Researcher: The starting design is an antibody Fv against the thiamine biosynthesis protein ThiS from Pseudomonadota.

Target: MPRIAFTTHLEALGPVDPTPYAARTVDELLKAVAADYPRITAYVLDDQRRVRKHIAIFVDDVMQPRETALATLLDDDSEVYVMQALSGG

Starting design: VH: EVQLVESGGGLVKPGGSLRLSCAASGFTLGEYDMHWVRQTPEKRLEWVATILTFEDTTYFPDSVKGRFTISRDNAKNSLYLQMNSLRAEDTAVYYCARGFSYDRSRGYYDLDVWGQGTTVTVSS VL: DIVMTQTPLSLSVTPGQPASISCKSSQRVQGKDGNNHLNWYLQKPGQSPQLLIYYASNRYSGVPDRFSGSGSGTDFTLKISRVEAEDVGVYYCMQDWTLEYTFGGGTKVEIK

Predicted complex (target, then binder):
Amino acid sequence: MPRIAFTTHLEALGPVDPTPYAARTVDELLKAVAADYPRITAYVLDDQRRVRKHIAIFVDDVMQPRETALATLLDDDSEVYVMQALSGG
Amino acid sequence: EVQLVESGGGLVKPGGSLRLSCAASGFTLGEYDMHWVRQTPEKRLEWVATILTFEDTTYFPDSVKGRFTISRDNAKNSLYLQMNSLRAEDTAVYYCARGFSYDRSRGYYDLDVWGQGTTVTVSS
Amino acid sequence: DIVMTQTPLSLSVTPGQPASISCKSSQRVQGKDGNNHLNWYLQKPGQSPQLLIYYASNRYSGVPDRFSGSGSGTDFTLKISRVEAEDVGVYYCMQDWTLEYTFGGGTKVEIK
Repeated sequence: MPRIAFTTHLEALGPVDPTPYAARTVDELLKAVAADYPRITAYVLDDQRRVRKHIAIFVDDVMQPRETALATLLDDDSEVYVMQALSGG
Repeated sequence: EVQLVESGGGLVKPGGSLRLSCAASGFTLGEYDMHWVRQTPEKRLEWVATILTFEDTTYFPDSVKGRFTISRDNAKNSLYLQMNSLRAEDTAVYYCARGFSYDRSRGYYDLDVWGQGTTVTVSS
Repeated sequence: DIVMTQTPLSLSVTPGQPASISCKSSQRVQGKDGNNHLNWYLQKPGQSPQLLIYYASNRYSGVPDRFSGSGSGTDFTLKISRVEAEDVGVYYCMQDWTLEYTFGGGTKVEIK
């Protein structure tokens, strides 16, 4: 199963330690995490279900473009990391 | 020392508009999610608006969506609720309340600071 | 919406006696980390609500240890081990599992 972790600045929103979930895409992964952390969707995605400007999603240390991040395919070794992007406070 | 103070309540006719203000002191308002919660004459508590620290994103229940807007002015350390197309069922005491902060040193408290409330009466 | 059901609707308690309030949610408000996203508030007469308990069982700063919260998943309890005159008011549970916050209907506690 792919694993997801959040930066400590987002620990109220999702797991800080790498946590496995059954998912084949980043979108499915975020939905699975939302079952445990139901506020995550509001903070990571806008009302059109797009990744917010202040959020960066990494898959295997590669930052995903905001527009396509949710569609990124995952395998059993995938490591997903969610953090705040460097733009204004 | 931490305080929230609401103002701007009053009597308004159905279909009218009213703007509520909430002044914060003793903390930086922009570092927290902020909320409006109302208490009906029957003493029920109902959440009515949220503004998140991230991108000032807003959320509303269906009962007020499209009629209410929430905003903040971080320079004035103040929160606002614009209420339009008011209905009799909007009659309540309106509280502003402090939500989560994403700095773990502040703890994980929700609605931990409330103002004293401001009364809105919608009546013909 | 997550419906929060409180019982009883009111309590009349002799000073120094215990009180117990139940809150049941229509859905689980507990994450895999074990945290229960359930809070308790007290509204004293003429005052705004104040936070008593967060994460179902943790006392907020300055809350006396006679207040305790328990439960998990969907069933939660607030206990006051020895009710004092200053504990009079309406107690509300609230779930912050989602951003669509919902409150229980309230439990009025009075001294008899």

How does it sit?

Modeller: The structures and all effects on binding here are computed, not measured. Numbering runs sequentially along each chain; binder residues carry VH or VL, and unprefixed residues are the target's.

Target R39 is central, forming salt bridges with VH D33 and VH D110 and a hydrogen bond with VL Y101. Nearby, VH L52 rests against the helical A42 and Y43. Further salt bridges pair VH E55 with R52, VH R104 with E11, and VL K32 with D36.

Researcher: The first round combines VL W97M and VL Y101V in CDR-L3. What happens?

Modeller: The pair scores far below the start. VL W97 lies against D36 and P38, while VL Y101 holds R39. The variant has no reliable pose, so its contacts are unknown. Removing both aromatic rings plausibly strips away support, but neither substitution can be blamed alone.

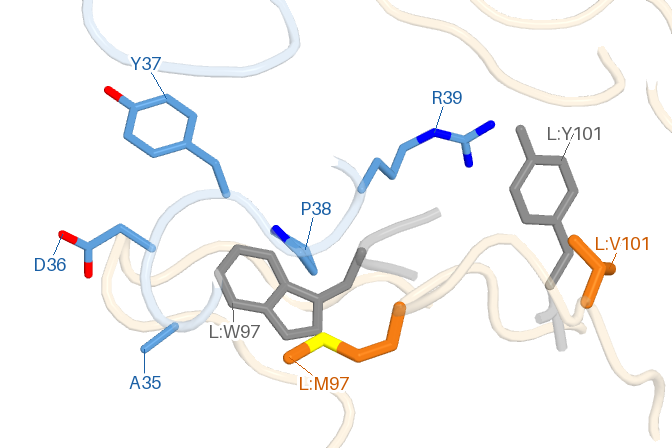
VL W97M and VL Y101V near target D36, P38 and R39, with old side chains gray, new ones orange and target residues blue. Each close-up shows one of several predicted models, with close polar atoms joined by dashes; the discussion ignores those that don't recur across predictions.

Researcher: What about VL T98D, in the same loop?

Modeller: It scores level with the start, which remains the current lead. Threonine rests on P38, whereas aspartate only grazes P38 and R39. The added charge finds no salt bridge despite the nearby arginine.

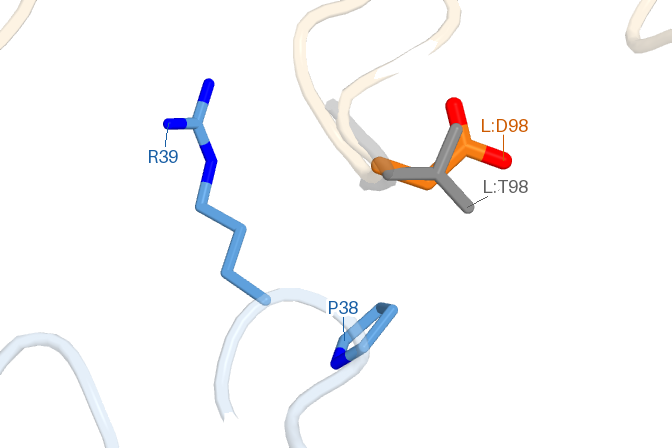
VL T98D beside target P38 and R39.

Researcher: And VH R104P in CDR-H3 with VL K32L in CDR-L1?

Modeller: That is a large predicted loss. Neither replacement can keep the original salt bridges to E11 and D36, and proline also constrains the backbone. Either substitution might be responsible, and the variant cannot be placed with confidence.

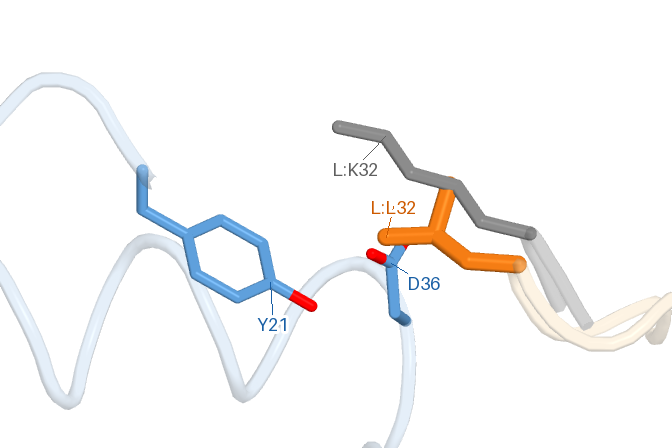
VL K32L, overlaid on the earlier design's pose, with target Y21 and D36.

Researcher: How does VL T98I fare?

Modeller: It scores below the current lead. Isoleucine replaces the threonine against P38, but no dependable pose emerges. Since aspartate is tolerated, this position may prefer a small polar residue, though contacts cannot confirm that.

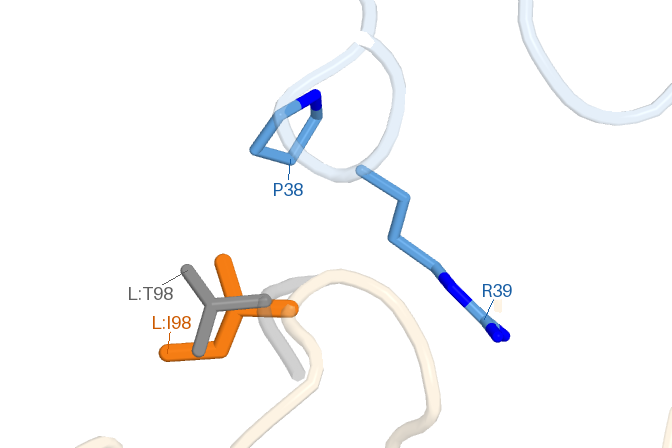
VL T98I with target P38 and R39.

Researcher: What do VH F100D and VH Y102F do in CDR-H3?

Modeller: Together they make no appreciable difference and are not kept. VH F100 leans on R39, while the aspartate merely brushes A12. VH F102 retains the packing against L13 and Y43 but lacks the hydroxyl that bonds to Y43. A new hydrogen bond from VH Y108 to R39 may compensate.

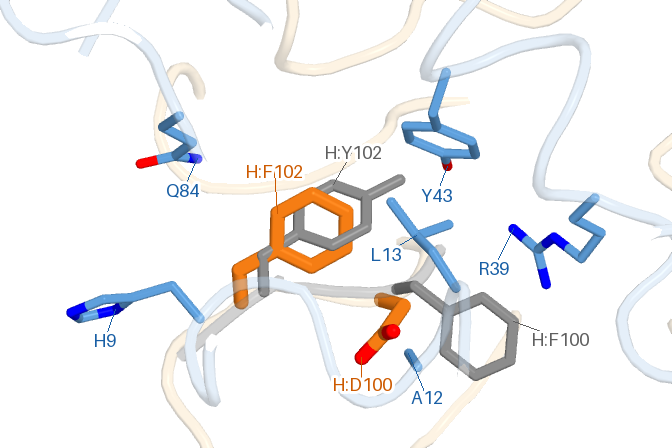
VH F100D and VH Y102F among target A12, L13, R39 and Y43.

Researcher: And VH T53A, in CDR-H2?

Modeller: A predicted gain makes this the current lead. Threonine has no persistent target contact, whereas alanine hydrogen-bonds to R52 through its backbone. R52 also picks up packing from VH L52 and leaves VH T57. The smaller side chain probably lets the loop settle differently around that arginine.

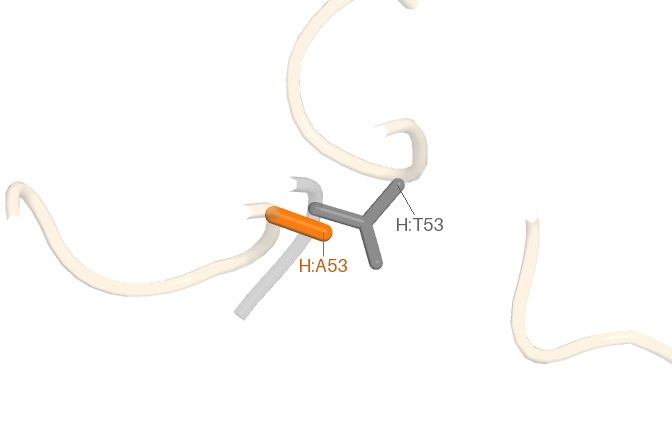
VH T53A, with no target residue near enough to draw.

Researcher: What follows from VH R104N together with VL G31Y in CDR-L1?

Modeller: The pair scores above the current lead, and both are carried forward. VH R104 gives up its E11 salt bridge and T8 contact, and the asparagine makes a backbone hydrogen bond to H9. Where VL G31 hardly reaches D36, tyrosine lies across Y37, P38 and R39 and bonds to the R39 backbone. VL K32 also gains a backbone bond with D36, and VH E55 a bond to H54. Filling space with a ring is an attractive explanation, but this round does not separate the two substitutions.

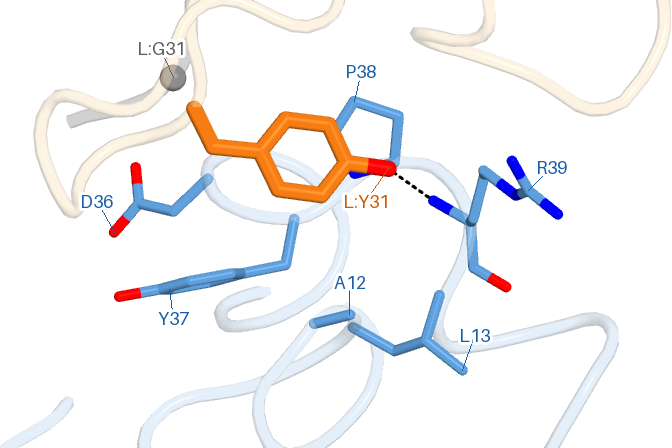
VL G31Y alongside target D36, Y37, P38 and R39.

Researcher: Back in CDR-L3, what about VL L99F?

Modeller: It brings a predicted loss. Leucine contacts R39 and Y43, and phenylalanine adds A42. However, VH L52 loses Y43 and VH E55 loses its bond to the H54 backbone. The larger ring may gain its local contact by disturbing the fit of CDR-H2.

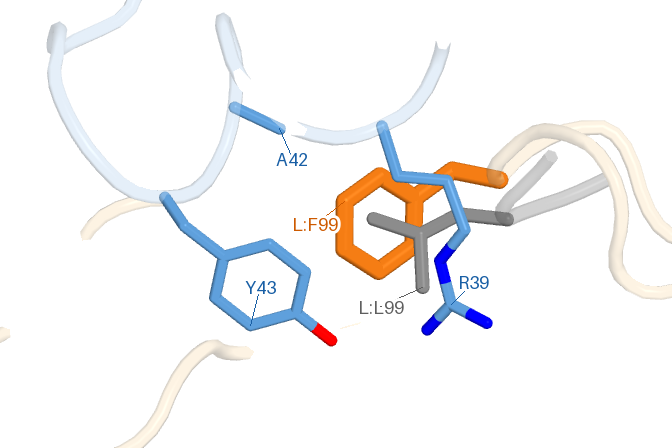
VL L99F next to target R39, A42 and Y43.

Researcher: How does VL D33Y, in CDR-L1, compare?

Modeller: It falls far below the current lead. Aspartate sits against Y37, but tyrosine finds no lasting partner. Contacts shift elsewhere: VH Y102 gains packing on L13, for example, while VH E55 loses its hydrogen bonds to H54. Perhaps the ring cannot fit where aspartate does.

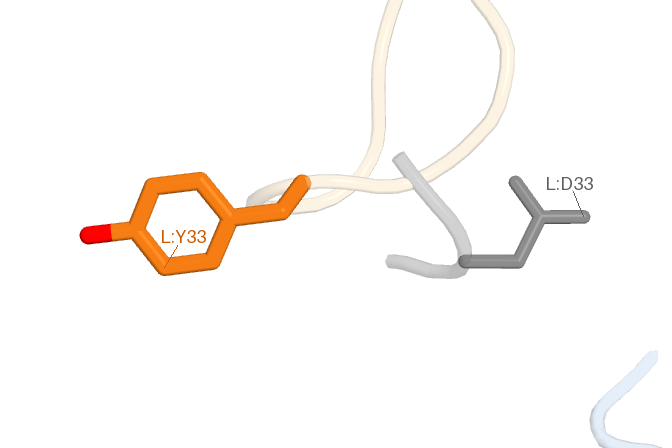
VL D33Y, with the old binder overlaid on the new pose and no target residue near enough to draw.

Researcher: And VL D33N at that same position?

Modeller: This scores above the current lead and replaces it. Asparagine keeps the Y37 contact and hydrogen-bonds to the backbone of E11 and A12. It is about the size of aspartate, but its neutral amide can donate hydrogen bonds, which likely suits this loop. Elsewhere, VH T57 reaches D46 and VH N104 adds a bond to H9, while VH D33 and VH L52 release Y43.

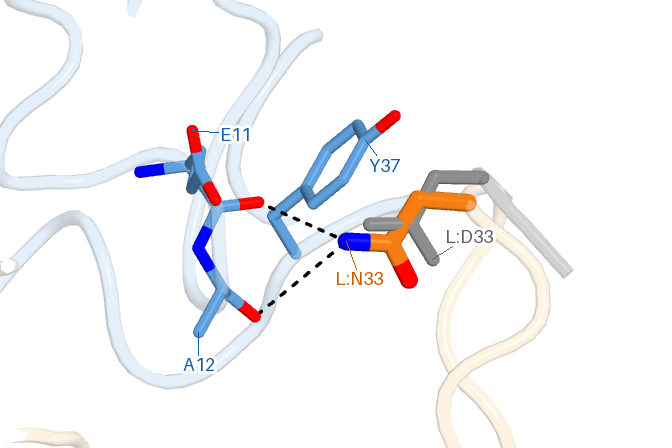
VL D33N with target E11, A12 and Y37.

Researcher: What does VH F54W do in CDR-H2?

Modeller: The prediction is essentially unchanged, so phenylalanine stays. Both rings touch H54, and tryptophan extends to Q84 and L86. Covering more of this surface apparently adds little.

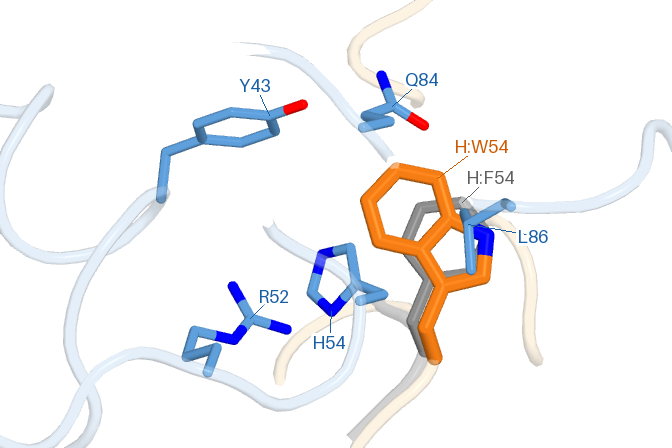
VH F54W near target H54, Q84 and L86.

Researcher: What about VH E55S in CDR-H2 with VL Y31N?

Modeller: The predicted loss is large. Glutamate forms a salt bridge with R52 and hydrogen bonds with K53 and H54, whereas serine scarcely reaches R52. VL N31 keeps only Y37, giving up tyrosine's contacts with L13, P38 and R39. Two patches thin out at once, so this round cannot apportion the cost.

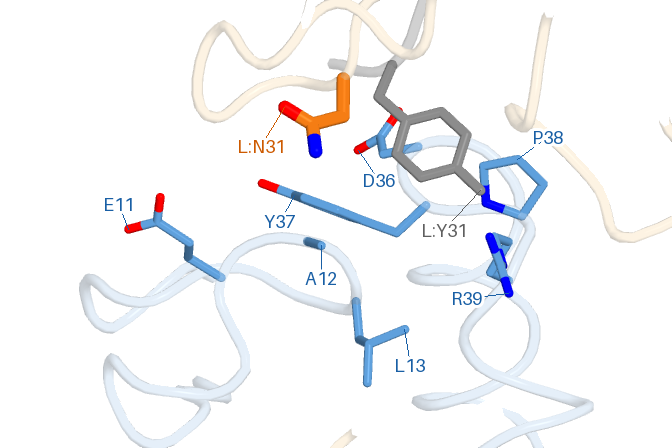
VL Y31N amid target L13, Y37, P38 and R39.

Researcher: And VL Y101A by itself?

Modeller: It scores far below the current lead. Tyrosine's hydrogen bond to R39 disappears, and alanine makes no stable contact. VH D33 and VH L52 regain Y43, but VH N104 loses its bonds to H9. The tyrosine may therefore help position the wider interface.

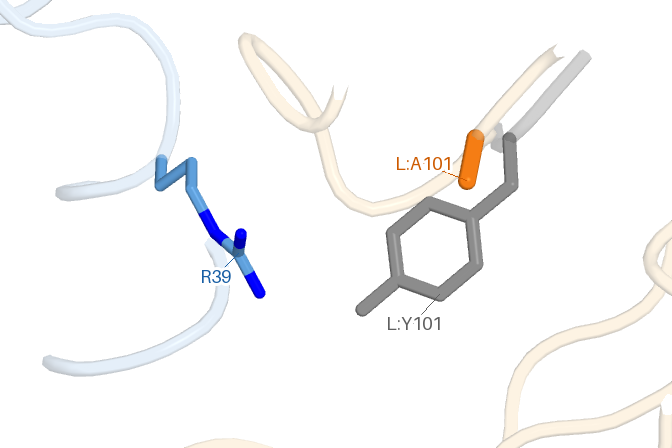
VL Y101A and target R39.

Researcher: How does VH E55S do alone?

Modeller: Here too there is a large predicted loss. Serine hydrogen-bonds to R52, but the salt bridge and the contacts with K53 and H54 are gone. Glutamate's reach and charge seem to matter even with VL Y31 present. The separate cost of VL Y31N remains unknown.

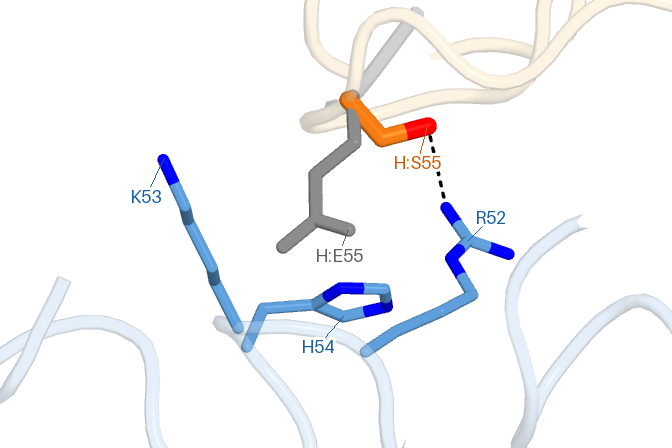
VH E55S beside target R52, K53 and H54.

Researcher: What happens with VL Y101D?

Modeller: The variant lands far below the current lead. Aspartate could in principle pair with R39, yet it has no steady target contact, and tyrosine's bond is lost. As with alanine, Y43 contacts return while VH T57 leaves D46. Charge apparently cannot replace reach.

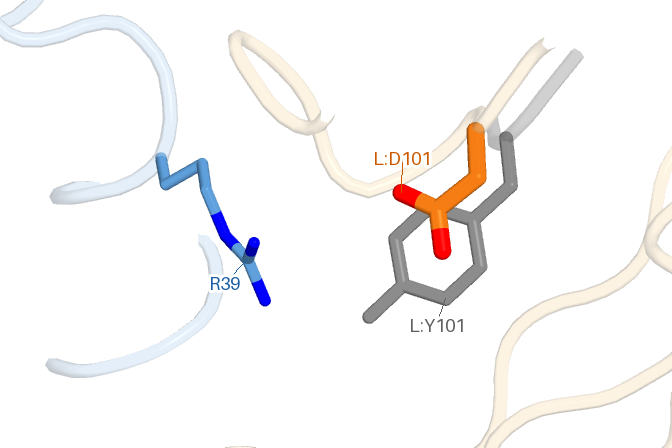
VL Y101D and target R39.

Researcher: And VH F100Y, in CDR-H3?

Modeller: It scores about even with the current lead and is not kept. Phenylalanine now rests on L13, and tyrosine touches both L13 and R39. Other contacts appear, including VH Y59 on A42, while VL Y55 leaves A12. The contacts do not explain why these additions bring no net gain.

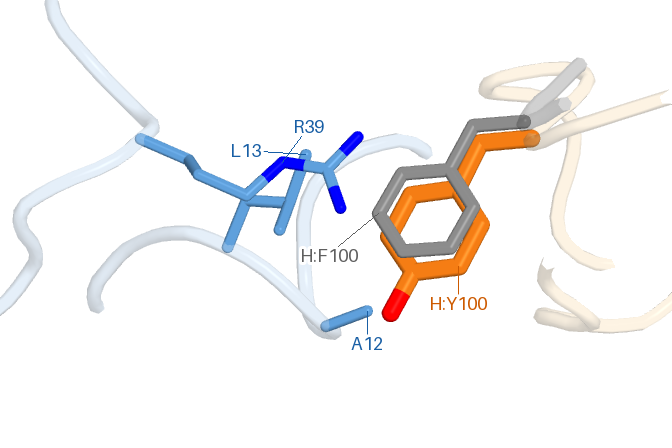
VH F100Y with target A12, L13 and R39.

Researcher: Which design ranks highest overall?

Modeller: The one carrying VH T53A, VH R104N, VL G31Y and VL D33N. It scores far above the start, and its interface is predicted with confidence.

Final design: VH: EVQLVESGGGLVKPGGSLRLSCAASGFTLGEYDMHWVRQTPEKRLEWVATILAFEDTTYFPDSVKGRFTISRDNAKNSLYLQMNSLRAEDTAVYYCARGFSYDNSRGYYDLDVWGQGTTVTVSS VL: DIVMTQTPLSLSVTPGQPASISCKSSQRVQYKNGNNHLNWYLQKPGQSPQLLIYYASNRYSGVPDRFSGSGSGTDFTLKISRVEAEDVGVYYCMQDWTLEYTFGGGTKVEIK

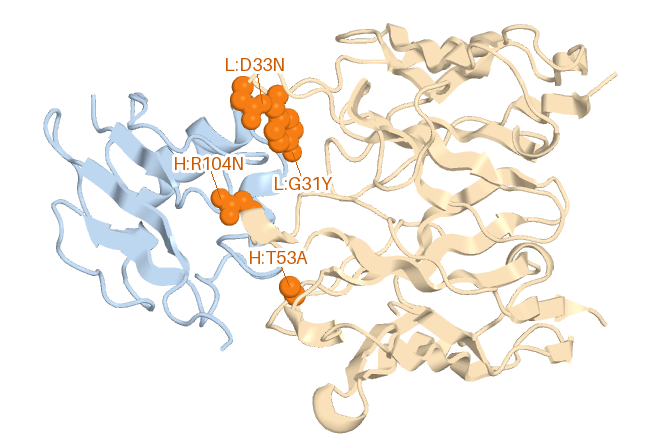
The whole final complex, with the target pale blue, the binder pale orange and side chains that differ from the start as orange spheres.

Researcher: So what does this target want from a binder?

Modeller: The predictions favor surrounding R39 with acids, here VH D33, VH D110 and VL D96, and with VL Y101, which is long enough to hydrogen-bond to it. The loop from R52 to H54 is best served by a long acidic side chain, VH E55, with the small VH A53 nearby. The E11 and A12 backbone suits a compact hydrogen-bond donor, VL N33. An aromatic VL Y31 across Y37 to R39 and a polar VH N104 at H9 are favored as a pair.

The predictions argue against shortening VH E55 or VL Y101, putting an aromatic ring in place of VL N33 or VL L99, and replacing VL T98 with isoleucine. Larger rings at VH F54 and VH F100 are tolerated, but their extra contacts bring no predicted gain in binding.